# Shaping a nanobody against a Prevotella diphosphokinase

The starting design is a nanobody set against a helical face of Prevotella 2-amino-4-hydroxy-6-hydroxymethyldihydropteridine diphosphokinase. All structures and binding changes here are computed predictions, not observations.

Target: MDKGTRIIVSIGSNFNAKENITLAKRKLAFMLGNDTVFTKEMWTDPIGIESEKFINCICFSTTKHTLSQITKAFKQLEKRCERSKKNDLQNKITLDIDILMYGETKLHIDDWNRDYIKTLMNDYENNKELFIIDKTL

Starting design: QVKLQESGGGLVQPGGSLRLSCASSVPLSNIFHAGWYRQAPGKQRELVAGIIAGIMRRYADSVKGRFTISRDDAKNTVFLQMNSLTTEDTAVYYCNADVSVGDVSGEYWGQGTQVTVSS

Computed backbone of the complex, before any changes:
Amino acid sequence: MDKGTRIIVSIGSNFNAKENITLAKRKLAFMLGNDTVFTKEMWTDPIGIESEKFINCICFSTTKHTLSQITKAFKQLEKRCERSKKNDLQNKITLDIDILMYGETKLHIDDWNRDYIKTLMNDYENNKELFIIDKTL
Amino acid sequence: QVKLQESGGGLVQPGGSLRLSCASSVPLSNIFHAGWYRQAPGKQRELVAGIIAGIMRRYADSVKGRFTISRDDAKNTVFLQMNSLTTEDTAVYYCNADVSVGDVSGEYWGQGTQVTVSS
Repeated sequence: MDKGTRIIVSIGSNFNAKENITLAKRKLAFMLGNDTVFTKEMWTDPIGIESEKFINCICFSTTKHTLSQITKAFKQLEKRCERSKKNDLQNKITLDIDILMYGETKLHIDDWNRDYIKTLMNDYENNKELFIIDKTL
Repeated sequence: QVKLQESGGGLVQPGGSLRLSCASSVPLSNIFHAGWYRQAPGKQRELVAGIIAGIMRRYADSVKGRFTISRDDAKNTVFLQMNSLTTEDTAVYYCNADVSVGDVSGEYWGQGTQVTVSS
């Protein structure tokens, strides 16, 4: 059975963070389907801006859509969570969605070395037998 | 303020076809996802089909290959084409949309339209 293309997605929020992360997780599971798995949520200090702390979470799933389609859909999800230029200028990041991997292609290379990304990836590896995910990547 | 109006339900014989329409009072470009749910007597409401971000489609396993969701942005309308209907498809069908427009953001439901598949 073709299970589609593997995708790894980071999500983060520093404004109404719990509500926005909760909504984002629900919408991502709706978008990507039943094999979607989330790591634990982790609070972090902001990187590159002065703001409140972020909640971060990583999503693992598959998709039958192209990278271009998924990128556009994720931008619309950010807007659904009221991401805007006005909020961004005030360092209020309601939702930030980054595709870290699509298929075998890593994206946002600098992010892969950040401590919280490593911590959340380890959370997934330590608990992946409890997740419904195909190990034949 | 935001209104969703279903139409196209009715009585049809097994093997027949119906096309449901859901007219939206807001442009479809302001909708994050829209779709169709159904509820048969004594059962929980279940997703039938959805369009997410105007480009991604999702179907319940029980309707794949028989039902097709589509949208017409010029008419502000989402459609569900239902082919090869069986008695198991008998239900009230509800339009649902998640609107992404300022103070009216949120999920909205239509009133439902009855689909009955019977000899």

Numbering is sequential along each chain, not by an antibody scheme. The binder's Phe32 (CDR1), Ile52 and Met56 (CDR2) gather around the target's Met31, while its Asp98 (CDR3) forms salt bridges with the target's Lys27 and Arg80. This design is the first baseline.

## Trial 1

With Phe32 to Val and Val99 to Ile, would you predict a stronger or weaker binder? Neither; it is comparable, and the baseline stays. The smaller Val32 keeps the target's Lys27 and Arg80 but lets go of Met31, Gln76 and Leu77, suggesting the ring is dispensable. Binder position 99 only grazes the target either way.

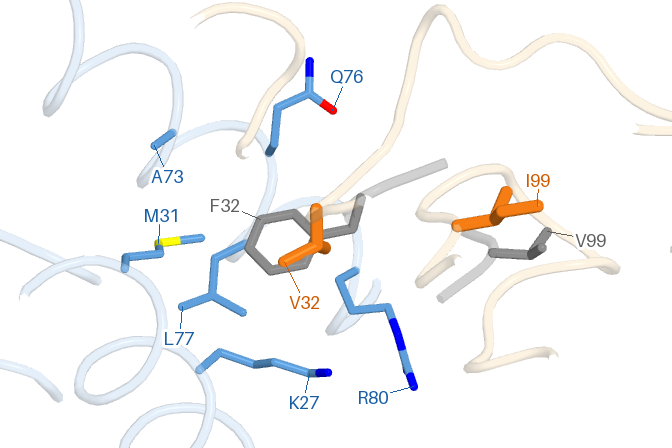
Phe32 to Val and Val99 to Ile near target Lys27, Met31 and Arg80, with old side chains gray, new ones orange and target residues blue. Dashes in these pictures mark polar contacts in a single prediction; the text counts only contacts that most of the models share.

## Trial 2

What is the predicted binding outcome of Met56 to Leu and Asp98 to Trp? A reduction. Leu56 trades the target's Ile70 for Gln69 and Ala73. Trp98 lies against the target's Leu23 and Lys27 but cannot form salt bridges, the likelier cost.

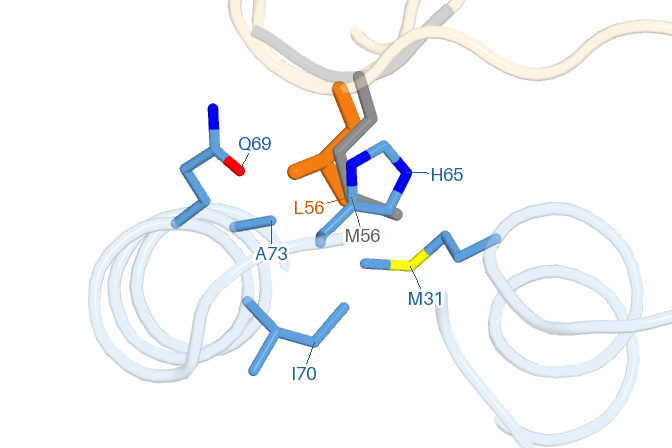
Met56 to Leu beside target Met31, His65 and Ile70.

## Trial 3

If you tried Ser100 to Thr and Val104 to Arg, what would you expect for binding? A predicted improvement, making this the baseline. Thr100 touches the target's Arg80 more lightly than serine does, and Arg104 newly brushes its oppositely charged Glu82. The binder's Arg58 and Ser105 gain hydrogen bonds to the target backbone, so the benefit may be indirect.

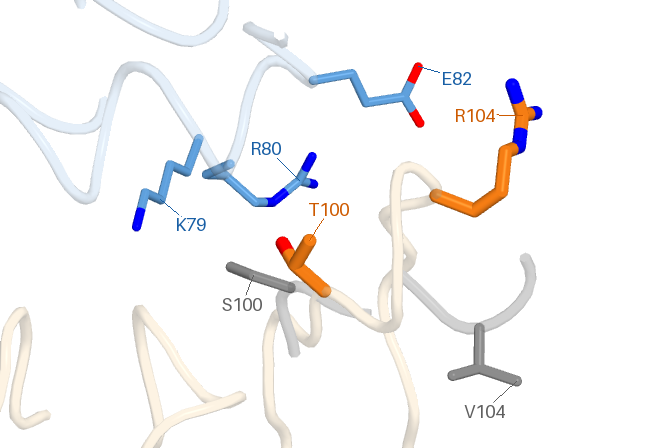
Ser100 to Thr and Val104 to Arg near target Lys79, Arg80 and Glu82.

## Trial 4

Is complex formation predicted to be favored or disfavored by Ile52 to Val and Thr100 to Trp? Disfavored. Val52 still meets the target's Phe30 and Met31, and Trp100 presses more firmly on its Lys79 and Arg80. However, the newly gained backbone hydrogen bonds disappear, perhaps outweighing the added packing.

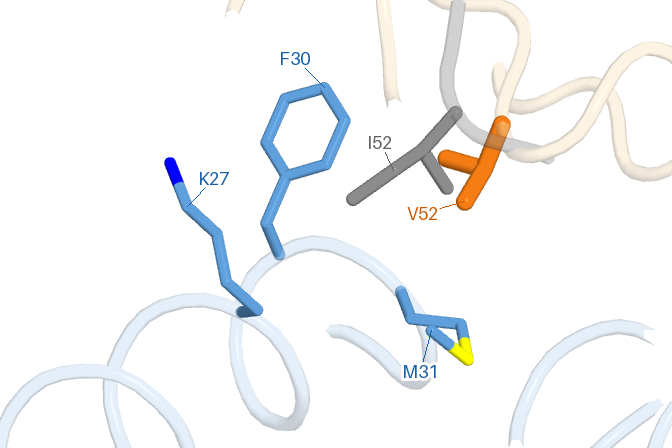
Ile52 to Val beside target Phe30 and Met31.

## Trial 5

Would you rate Ile52 to Leu with Met56 to His as positive, negative or null for predicted affinity? Strongly negative, with no reliable pose. In the baseline, both positions lie against the target's Met31. Altered branching or a polar ring may suit this greasy patch poorly.

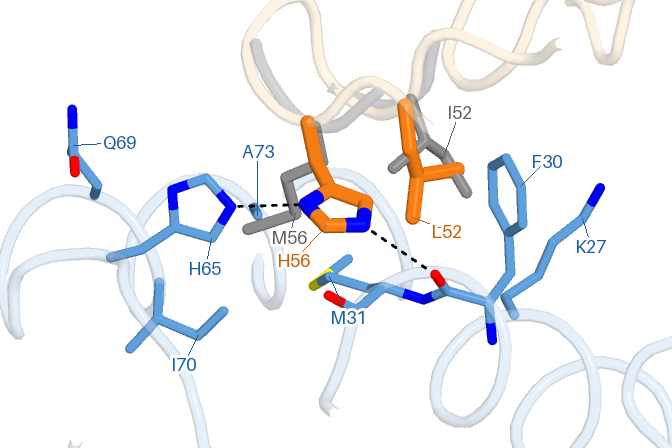
Ile52 to Leu and Met56 to His near target Phe30, Met31 and Ile70.

## Trial 6

Does the variant with Phe32 to His and Ile55 to Asn lose or gain predicted affinity? It loses affinity. His32 picks up the target's Met31 but leaves Lys27 and Arg80, and the binder's His33 loses its hydrogen bond to Lys27. Asn55 swaps packing on the target's Gln69 for a backbone hydrogen bond, apparently too little compensation.

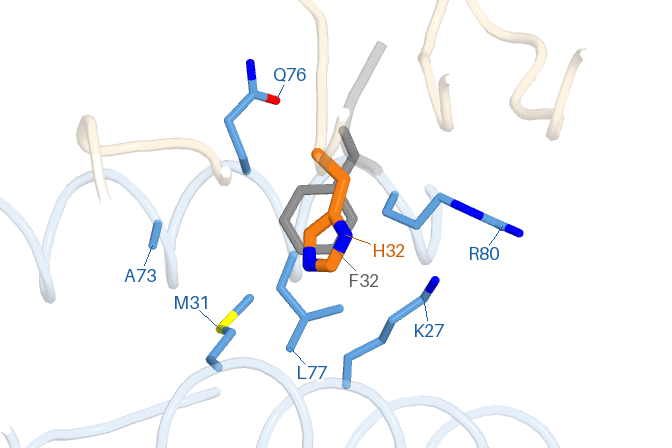
Phe32 to His among target Lys27, Met31, Gln76 and Arg80.

## Trial 7

Would Ile52 to Met and Asp98 to Tyr give a stronger or weaker binder? Much weaker in the prediction, with no trustworthy placement. Tyrosine removes the charge pairing with the target's Lys27 and Arg80, while methionine puts a more flexible chain where isoleucine meets its Phe30. Either could be responsible.

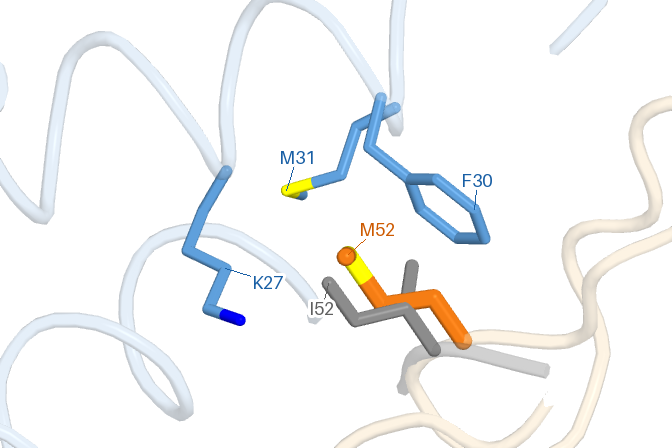
Ile52 to Met beside target Phe30 and Met31.

## Trial 8

What happens to modelled binding with Gly50 to Ala and Asp98 to Thr? It falls sharply, and the pose becomes uncertain. Threonine is close to aspartate in size but uncharged, so it cannot keep the salt bridges. Alanine adds bulk in CDR2, where glycine just skims the target's Phe30.

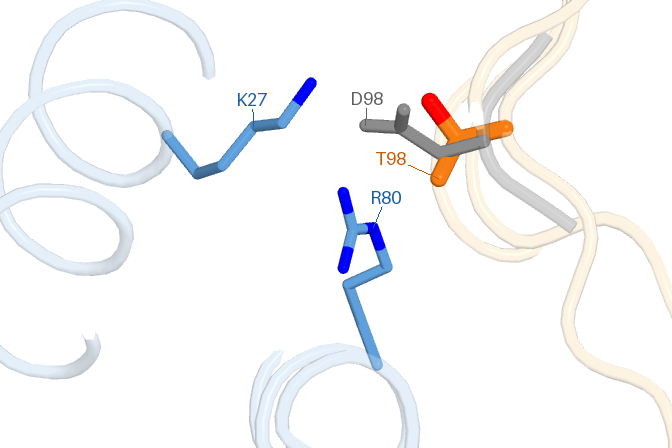
Asp98 to Thr near target Lys27 and Arg80.

## Trial 9

What would you anticipate from Phe32 to Val and Gly50 to Asp? A steep decline in predicted binding, without a dependable pose. Val32 is tolerated in trial 1, so suspicion falls on Asp50, which brings bulk and charge near the target's nonpolar Phe30.

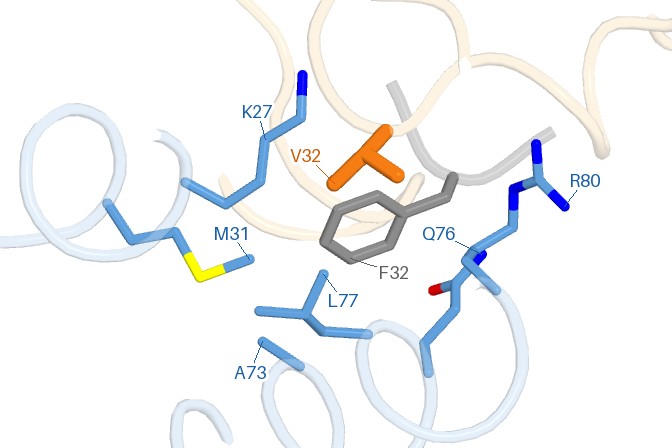
Phe32 to Val near target Lys27, Gln76 and Arg80.

## Trial 10

Do His33 to Ser and Ile55 to Thr favor or disfavor the modelled complex? They favor it, and both join the baseline. Ser33 keeps the hydrogen bond to the target's Lys27 but gives up Phe30, which the binder's Leu47 now contacts. Thr55 no longer rests steadily on the target's Gln69. Smaller side chains may allow better seating, though the contacts give no clear explanation.

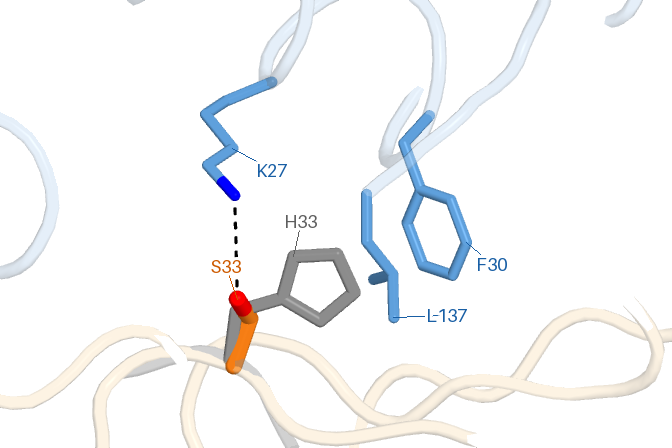
His33 to Ser near target Lys27, Phe30 and Leu137.

## Trial 11

Are Phe32 to Val and Met56 to Phe positive, negative or null for predicted affinity? Positive, and both are carried forward. Val32 retains only the target's Gln76 and Arg80. Phe56 keeps methionine's partners, the target's Met31, His65, Ile70 and Ala73, and adds Gln69. Given trial 1, the broad ring is the likelier contributor, although it is not tested alone.

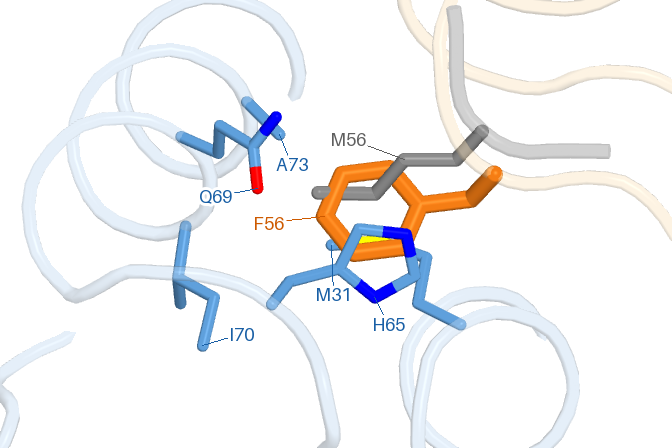
Met56 to Phe among target Met31, His65, Gln69, Ile70 and Ala73.

## Trial 12

With Arg58 to Ile and Asp98 to Glu, is affinity expected to rise or fall? It falls heavily, leaving no convincing pose. Isoleucine cannot reproduce arginine's hydrogen bonds to the target's Asn34 and the backbone of Phe30 and Leu32. Glutamate keeps the charge but is longer, which might misalign the salt bridges.

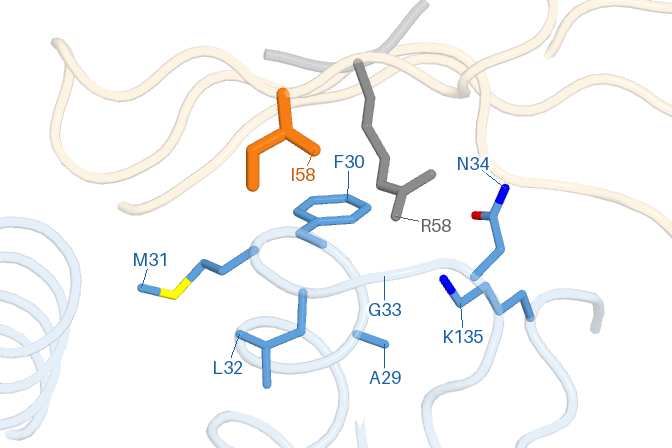
Arg58 to Ile near target Phe30, Leu32, Asn34 and Lys135.

## Trial 13

Would you call the result of Ile52 to Val and Phe56 to Ile stronger or weaker? Far weaker, by prediction. Val52 loses the target's Leu137, and Ile56 loses its Gln69 and Ile70. Both remain hydrophobic, so size and shape probably matter too.

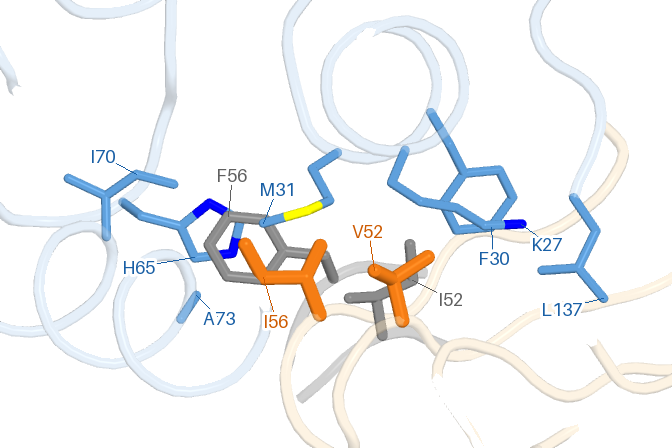
Ile52 to Val and Phe56 to Ile near target Met31, Ile70 and Leu137.

## Trial 14

How does computed binding respond to Gly50 to Leu and Phe56 to Met? It drops greatly, and no pose is credible. Met56 gives up the ring but packs well in earlier baselines, so Leu50 is the likelier problem, perhaps crowding the target's Phe30 and Leu137.

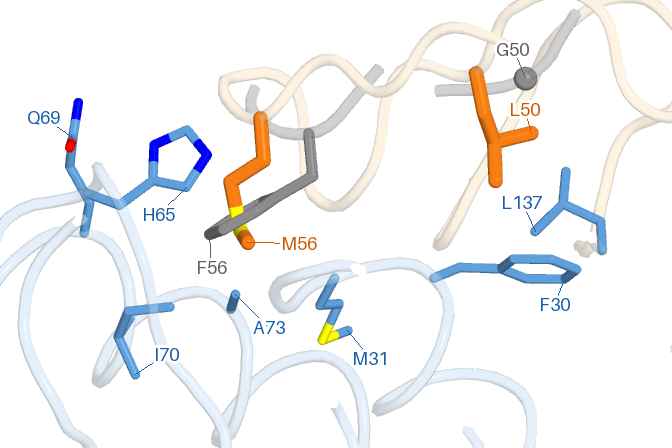
Gly50 to Leu and Phe56 to Met near target Phe30, Met31 and Leu137.

## Trial 15

What outcome would you expect from Ile51 to Tyr and Asp98 to Arg? A large decline in predicted binding, with no secure pose. Arg98 would face the target's like-charged Lys27 and Arg80. Ile51 hardly touches the target, but tyrosine's bulk could disturb CDR2.

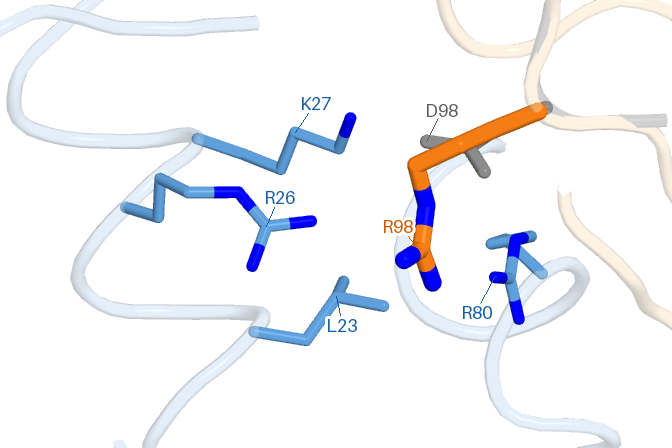
Asp98 to Arg near target Lys27 and Arg80, with the variant laid onto the baseline's pose.

## What this target wants

The best design comes from trial 11 and is predicted to bind far better than the start. It carries Val32, Ser33, Thr55, Phe56, Thr100 and Arg104.

Final design: QVKLQESGGGLVQPGGSLRLSCASSVPLSNIVSAGWYRQAPGKQRELVAGIIAGTFRRYADSVKGRFTISRDDAKNTVFLQMNSLTTEDTAVYYCNADVTVGDRSGEYWGQGTQVTVSS

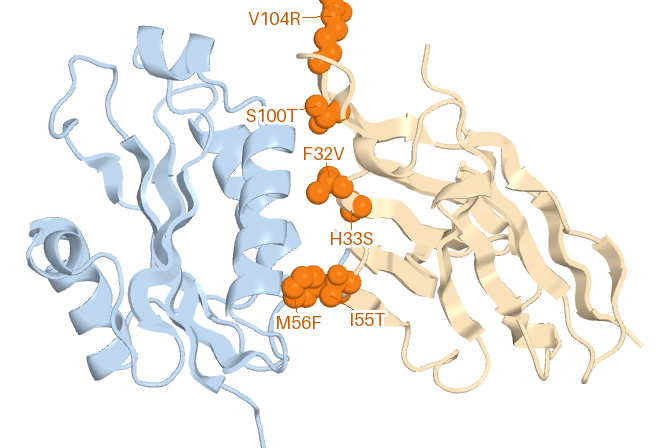
The final complex, with the target pale blue, the binder pale orange and substituted side chains as orange spheres.

Because substitutions come in pairs, individual preferences are inferences. The predictions favor a well-filled hydrophobic center, with the binder's Ile52 against the target's Phe30 and Met31, and its Phe56 spanning Met31 to Ala73. Around this they favor polar anchors: the binder's Asp98 pairing with the target's Lys27 and Arg80, a small hydrogen-bonding Ser33 at Lys27, and Arg58 and Ser105 bonding to the target backbone. Valine suffices at binder position 32.

The predictions argue against giving binder position 50 any side chain, reshaping Ile52, or removing Arg58's hydrogen bonds or Asp98's negative charge.